The starting design is a 71-residue minibinder that lays two helices and a short tail against nucleoside 2-deoxyribosyltransferase from Hyphomicrobiales.

Starting binder: GKPPEEMTISQLADAILAALYEIAELFRSGDKSAAVKRRIAELLARISALLPEFERKIDERERRGDKPSDD

Target: MTSIYLAGPEVFLPGAVEMGRRKSALCAKYGFRGLYPLDAEFSGQESEGLSKQIFASNVGLIRACDAIIANLTPFRGPSADAGTVFEVGFAFGVGKPVFAFSNRIDPYLARVRCSHGPLVEKDGQFFARDGMSVENFGLSDNLMIDEAIRAQGREIVAQEVEELRLFTDLGAFEECLRQASRHFN

Predicted starting complex, target first:
Amino acid sequence: MTSIYLAGPEVFLPGAVEMGRRKSALCAKYGFRGLYPLDAEFSGQESEGLSKQIFASNVGLIRACDAIIANLTPFRGPSADAGTVFEVGFAFGVGKPVFAFSNRIDPYLARVRCSHGPLVEKDGQFFARDGMSVENFGLSDNLMIDEAIRAQGREIVAQEVEELRLFTDLGAFEECLRQASRHFN
Amino acid sequence: GKPPEEMTISQLADAILAALYEIAELFRSGDKSAAVKRRIAELLARISALLPEFERKIDERERRGDKPSDD
């Protein structure tokens, strides 16, 4: 049975276990086996080597699976969850098909404006009030993320979801499953 | 159960995930009893025992050029 590693910030939800069940059930609907880690449940626990064992387990699961579906919805800022971005980069690097979605459709530049305030444009470049330039390629996130998906002939599946459902809506996730179904079937 | 050497990559992945899920549930419970701490330690030891064979079988599969779904 084709297996898919499920990456995303849903692991930080109060209902993370239920979200894992919902994602796994959707995977099964399309004939896939979902591998959903529960890493955030371990946060704040004092056990020697815990983070190292979680890292080794998850890297192994990504290497073992047929593909990854990543939730790249902006998390605690204008960009996707850092852990999820690492998993996308790793999966891409080891040759796994990467399917990705976001529950925000606006480009990265617009999100930086929302989170970091007004931007100053000078000679076609944008600068935040911290004096640092802001990437502006019209992409969903940092170019390394968008281009990794595009390099495999796909786009990030984007939709605009009301804030209440930002991390719980699975419509775009299911579209990733349809893409995966076309890829493997 | 089976020794790790006799398990498939899928069975090793299942066993590791099952152990992680049980640890997560125990942490979520908030129970800090000695019995729960001992169970968590047992589950971590199980993951430690499974990981080398899991990694070895994945390395071997990749060296052969086999696909995960051929497992």
């Amino acid at each position: 049975m084709t297996s898919i590693y499920l990456a995303g910030p849903e692991v930080f939800l109060p209902g993370a276990v239920e979200m894992g069940r919902r994602k796994s059930a959707l995977c099964a609907k399309y004939g896939f086996r979902g591998l959903y880690p529960l890493d955030a449940e371990f946060s704040g626990q004092e056990s020697e080597g815990l983070s190292k064992q979680i890292f080794a387990s998850n890297v192994g699961l990504i290497r073992a699976c047929d593909a990854i579906i990543a939730n790249l919805t902006p998390f605690r800022g204008p960009s996707a969850d850092a852990g999820t971005v690492f998993e996308v980069g790793f999966a891409f690097g080891v040759g796994k098909p990467v399917f990705a979605f976001s529950n925000r459709i606006d480009p990265y530049l617009a999100r930086v404006r929302c989170s970091h305030g007004p931007l100053v444009e000078k000679d076609g470049q944008f600068f935040a009030r911290d004096g640092m330039s802001v990437e502006n390629f019209g992409l969903s996130d940092n170019l390394m993320i968008d281009e990794a998906i595009r390099a495999q002939g796909r786009e990030i599946v984007a939709q605009e979801v009301e804030e209440l459902r930002l991390f719980t809506d699975l419509g775009a996730f299911e579209e990733c499953l349809r893409q995966a179904s076309r890829h493997f079937n | 159960g089976k020794p790790p050497e006799e398990m498939t990559i899928s069975q090793l992945a299942d066993a590791i995930l099952a152990a992680l899920y049980e640890i997560a549930e125990l942490f979520r419970s908030g129970d800090k009893s000695a019995a729960v701490k001992r169970r968590i330690a047992e589950l971590l030891a199980r993951i430690s025992a499974l990981l080398p064979e899991f990694e070895r079988k994945i390395d071997e599969r990749e060296r052969r050029g086999d696909k995960p779904s051929d497992d």

All structures and changes in binding described here come from computation, not experiment.

On binder helix 1, L17 rests against target L35 and L61, while L20, I23, A24 and F27 gather around target F42. Salt bridges flank this stretch, joining binder D14 to target R33 and binder R28 to target E41. Helix 2 follows a target helix from Q53 to A64, and the tail reaches target C65 and D66. Each trial edits the baseline, meaning the best design so far, and is compared with it.

What follows from L17->V/L51->F, which shrinks a side chain on helix 1 and enlarges one on helix 2? The result is expected to be a weaker binder. V17 still meets target L61 but no longer reaches L35, while F51 keeps target A56 and adds S57. Lost nonpolar contact at position 17 is a plausible cost, though the effects of the two edits cannot be separated.

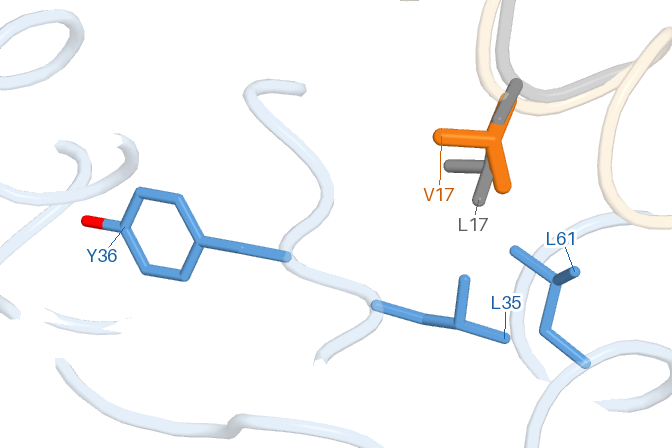
L17->V beside target L35, Y36 and L61, with the old side chain in gray, the new one in orange and target residues in blue. Here and below, any dashes link polar atoms that lie close in one sampled model; only those that persist from model to model count as bonds in the text.

How does helix 1 take the two aromatic rings of A13->F/L17->F? This is a poorer predicted binder. Where A13 only grazes target L61, F13 spreads over target R33, L35, L61, A64 and C65, and F17 adds target Y36. However, binder Y21 loses its packing and hydrogen bond with target Y36, and binder F54 leaves target L61. The rings may be gaining their contacts by crowding out well-placed neighbours.

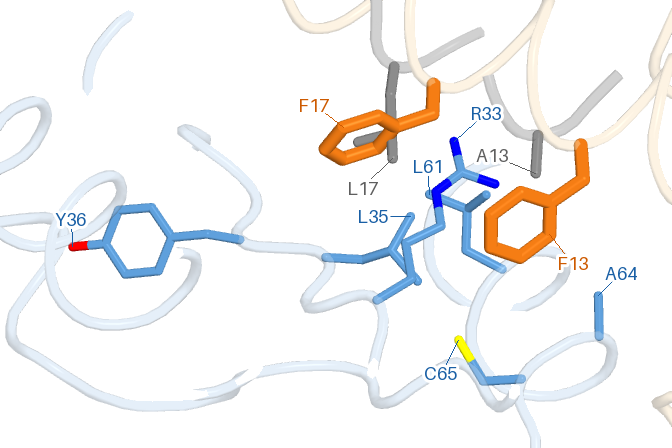
A13->F/L17->F among target R33, L35, Y36, L61, A64 and C65.

What about smaller residues toward both ends of helix 1, I9->T/F27->L? The design is expected to be a weaker binder. T9, like isoleucine, hardly reaches target A64, and L27 keeps the ring's partners, target F42 and Q45. Elsewhere, hydrogen bonds disappear between binder L44 and target Q53 and between binder R61 and target R63. Leucine may fill the ring's space less fully, but either edit could be responsible.

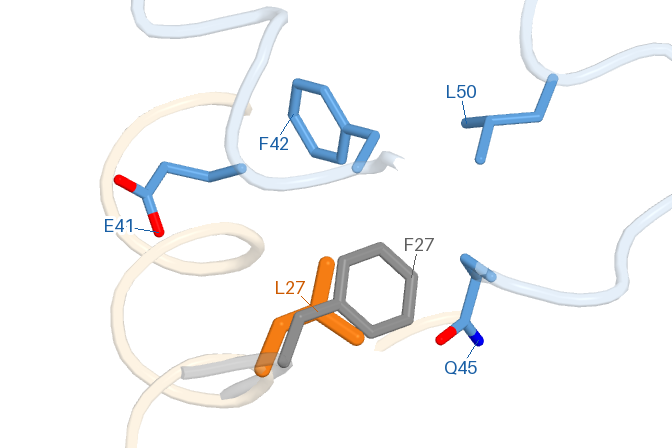
F27->L near target E41, F42, Q45 and L50.

What happens when I58->G removes a side chain from helix 2? It gives a poorer predicted binder. Isoleucine covers target G60, R63 and A64, whereas glycine merely skims R63, and binder S48 and R61 also lose hydrogen bonds. The small target residues G60 and A64 probably leave room that the binder needs to fill. Glycine also tends to destabilize helices.

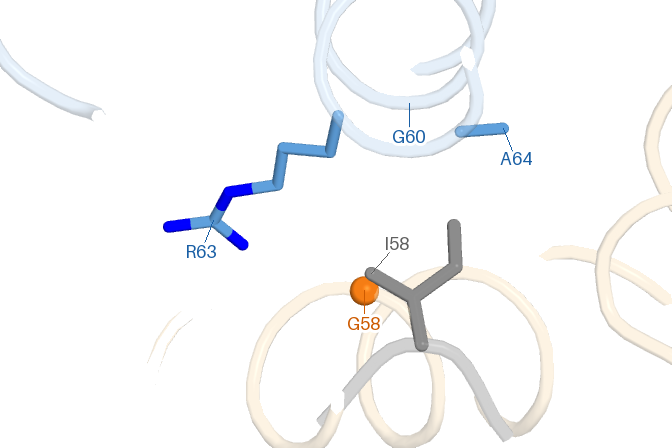
I58->G opposite target G60, R63 and A64.

And if the same position takes an isomer, I58->L? This is expected to be a stronger binder, and it becomes the baseline. L58 lies against the same target G60, R63 and A64, and binder Y21 stops packing against target Y36, so the contacts do not explain the gain. Leucine branches farther from the backbone and generally suits a helix better, which may help.

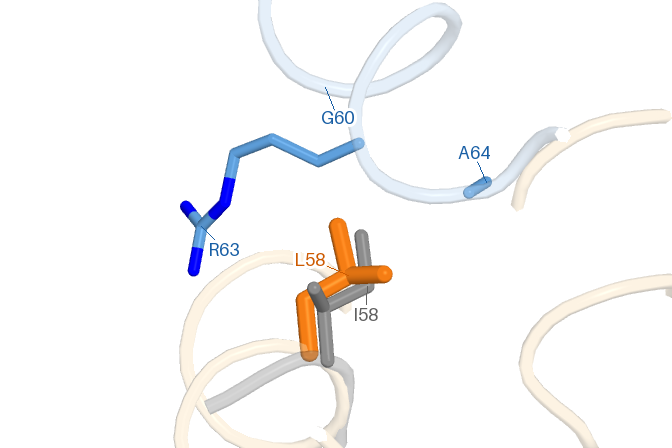
I58->L opposite target G60, R63 and A64.

How much changes when S48->A takes a hydroxyl off helix 2? The design is about as good a predicted binder as the baseline, which keeps its serine. The hydrogen bond to target Q53 disappears, leaving only a glancing contact. Such a bond may be worth little on balance, since water can satisfy both partners, or alanine's preference for helices may offset the loss.

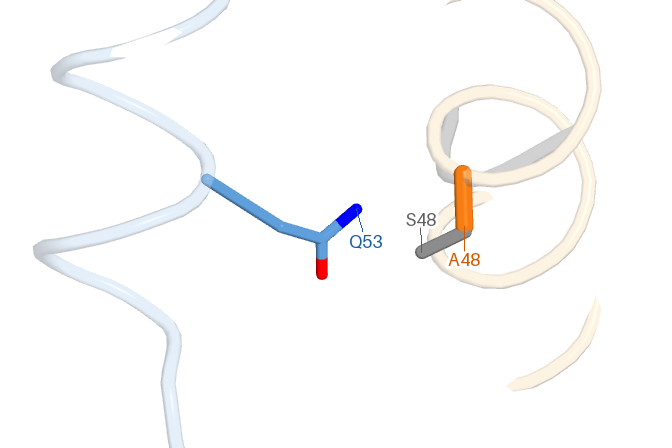
S48->A next to target Q53.

What does a large aromatic residue do at the start of helix 1, in I9->Y? It makes a poorer predicted binder. Tyrosine settles against target A64, which isoleucine scarcely meets, but binder P68 in the tail loses target C65. The added contact evidently brings no net benefit, perhaps because the ring disturbs the binder's own packing.

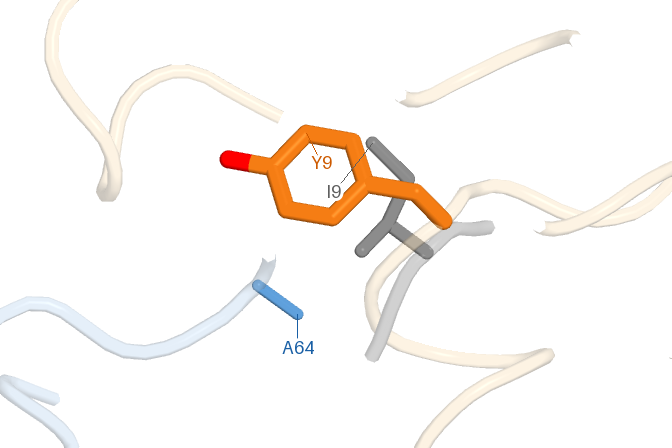
I9->Y near target A64.

How does that ring fare without its hydroxyl, as I9->F? This design is expected to be a far weaker binder. F9 finds no lasting contact with the target, and binder R61 loses its hydrogen bond to the backbone of target R63. Both aromatic trials suggest that a ring fits badly here, although the contacts do not account for so large a drop.

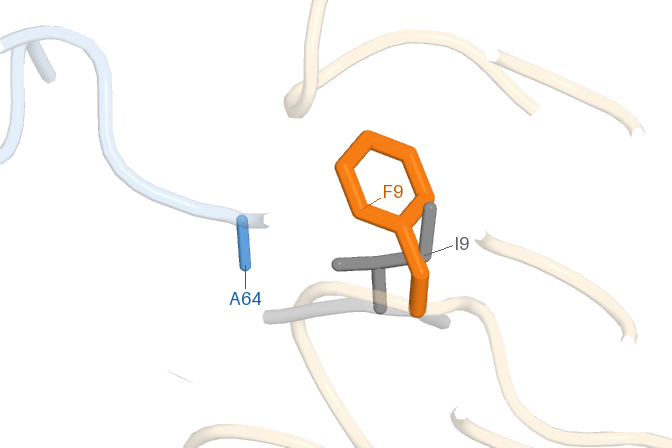
I9->F near target A64.

What comes of placing a glutamine on each helix, F27->Q/D59->Q? The pair yields a poorer predicted binder. Q27 hydrogen-bonds to the backbone of target E41 and stays on F42, but gives up Q45. Q59 loses the salt bridge to target R63, binder R28 loses its own to target E41, and binder L20 leaves target F42. A polar amide may serve the nonpolar cluster poorly, though the lost charge pairs could also matter.

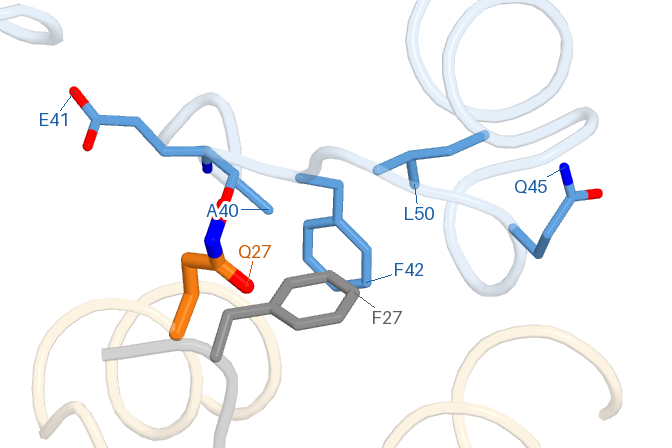
F27->Q among target A40, E41, F42, Q45 and L50.

How does the middle of helix 1 respond to L20->I/I23->Y? The variant is expected to be a weaker binder. I20 adds target L38, and Y23 hydrogen-bonds to target Q45 and the backbone of E41. Both still touch target F42, but binder F27 no longer does. One reading is that tyrosine displaces a ring contact worth more than its new hydrogen bonds.

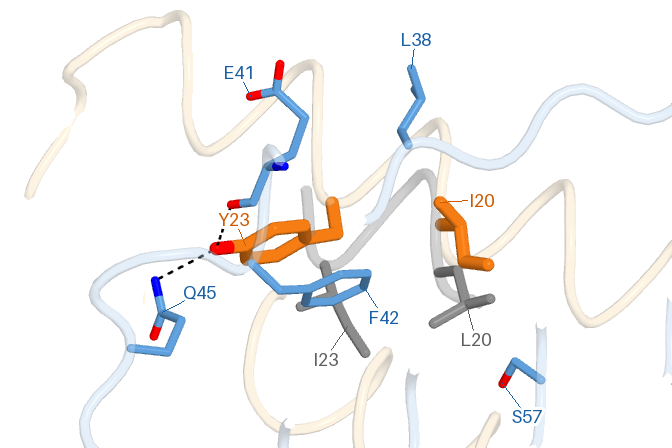
L20->I/I23->Y with target L38, E41, F42, Q45 and S57.

What if one leucine on each helix is replaced, in L20->F/L44->Q? This is a better predicted binder, and both edits join L58 in the baseline. L20 meets only target F42, whereas F20 spans from there to Q53, I54 and S57. Q44 keeps leucine's backbone hydrogen bond to target Q53 and adds side-chain bonds to Q53 and the backbone of target E48. The ring seems to fill spare room while the amide ties down a polar edge, and either may supply the gain.

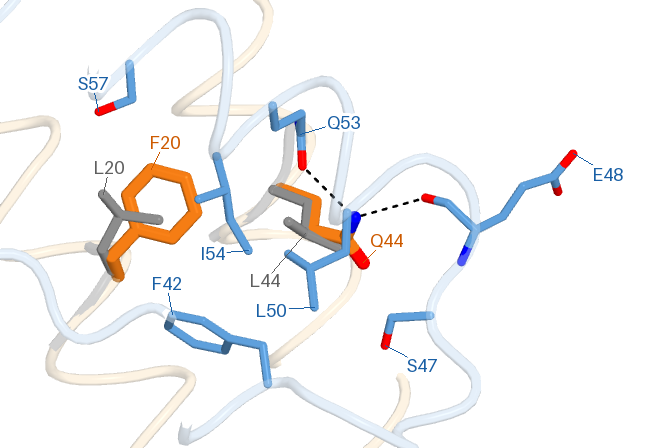
L20->F/L44->Q with target F42, E48, L50, Q53, I54 and S57.

What does cutting that ring back to a methyl group do, in F20->A? The design is expected to be a weaker binder. A20 only brushes target F42 and loses Q53, I54 and S57. Binder Q44, though unedited, also loses its side-chain hydrogen bonds, suggesting that the ring helps hold this region in place. Phenylalanine is favoured over alanine, but its share of the earlier gain over leucine remains unknown.

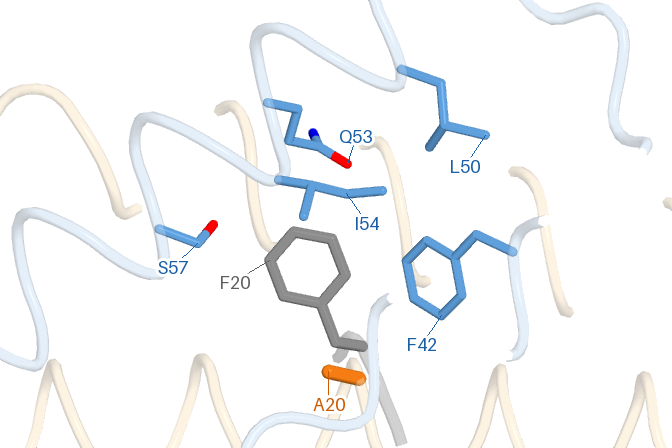
F20->A with target F42, L50, Q53, I54 and S57.

How does helix 2 fare with a flexible chain and an acid, F54->M/L58->E? It gives neither a better nor a poorer predicted binder, so the baseline stands. M54 retains target G60 but loses L61 and A64. E58 preserves leucine's contacts, adding a salt bridge to target R63 and a hydrogen bond to the backbone of A64. Gains and losses may cancel, and glutamate, unlike glycine, has carbons with which to cover the patch.

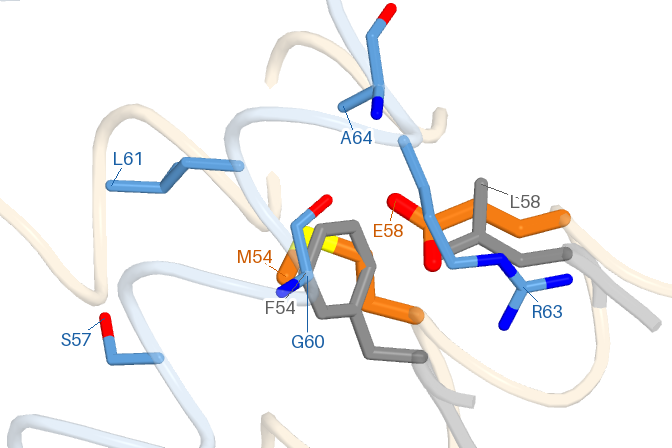
F54->M/L58->E along target S57, G60, L61, R63 and A64.

What results from I16->H/R28->Q, which adds a polar ring to helix 1 and removes a positive charge? The design is expected to be a stronger binder, and both edits enter the baseline. I16 hardly meets target S57, while H16 rests against it and forms a hydrogen bond. Q28 exchanges the salt bridge with target E41 for simple packing. Giving the serine a polar partner is an attractive explanation, but neither edit is tested alone.

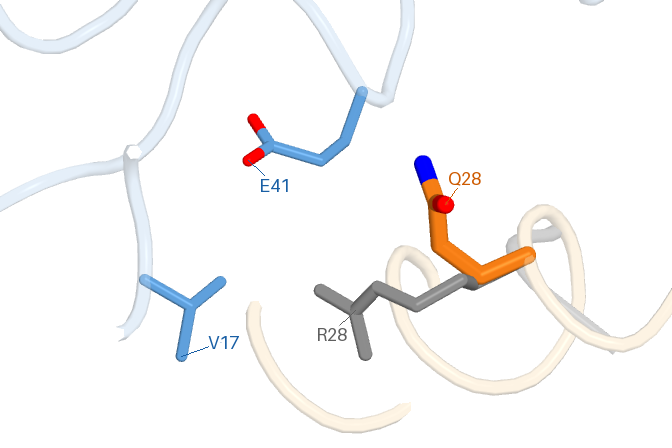
R28->Q near target V17 and E41.

What is the effect of neutralizing two acids on helix 2 with E55->Q/D59->S? This is expected to be about as strong a binder as the baseline, and the edits are not kept. Position 55 stays on the fringe of the interface, while S59 replaces the salt bridge to target R63 with a hydrogen bond. Binder E62 still pairs with that arginine, which may make the charge at 59 dispensable.

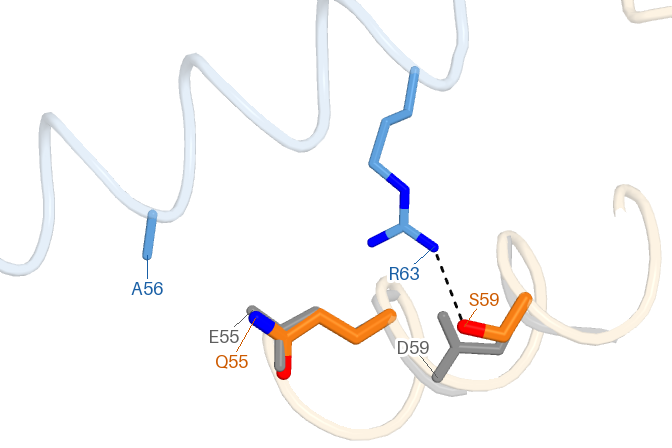
E55->Q/D59->S near target A56 and R63.

How does a flexible nonpolar chain compare with a ring, in F27->M? Methionine makes a poorer predicted binder. It touches target F42, Q45 and L50, just as phenylalanine does in the baseline, so the contacts offer no explanation. A flat, rigid ring may fit target F42 more closely, which would agree with the paired trials that put leucine or glutamine here.

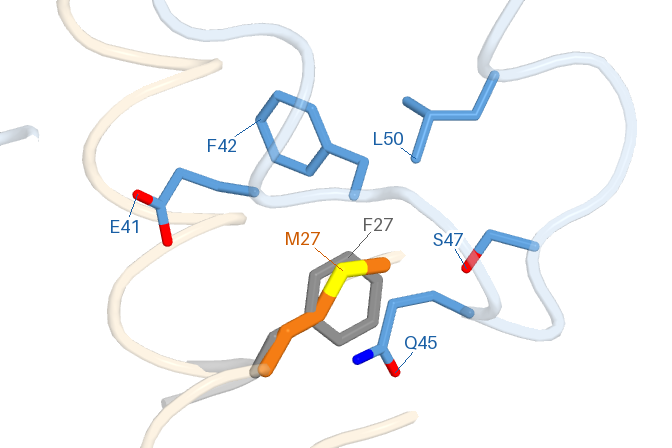
F27->M among target E41, F42, Q45, S47 and L50.

The best design overall carries I16->H/L20->F/R28->Q/L44->Q/I58->L. It is a far better predicted binder than the starting design, and its interface is modelled with confidence.

Final binder: GKPPEEMTISQLADAHLAAFYEIAELFQSGDKSAAVKRRIAELQARISALLPEFERKLDERERRGDKPSDD

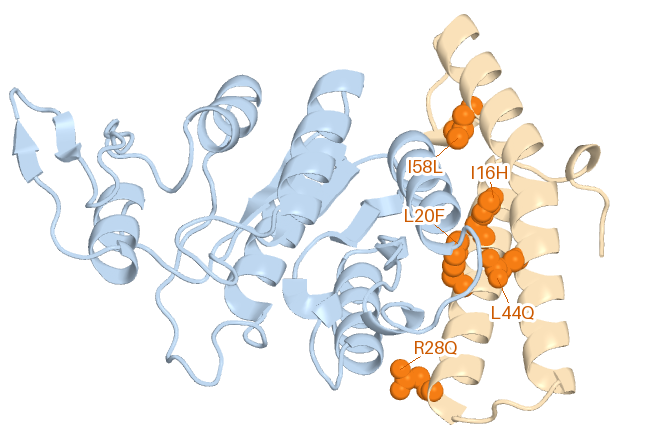
The whole final complex, with the target in pale blue, the binder in pale orange and the side chains that differ from the start as orange spheres.

Against this target, the predictions favour a nonpolar core around target F42, with phenylalanines at binder positions 20 and 27, supported by I23 and A24. Further along, they favour a medium-sized leucine at binder 17 against target L35 and L61, and leucine at binder 58 to cover target G60, R63 and A64. Neutral polar side chains complete the preferred design, although each arrives as part of a pair: binder H16 at target S57, binder Q44 at target E48 and Q53, and binder Q28 at target E41. The hydroxyl at binder 48 and the charges at 55 and 59 appear negotiable.

The predictions argue against aromatic rings at binder 9, stripping the side chain at 20 or 58, and giving up the ring at 27. They also disfavour the pairs that add bulk at 13 and 17 or at 23, where new contacts come at the expense of those already made by binder Y21, F54 or F27.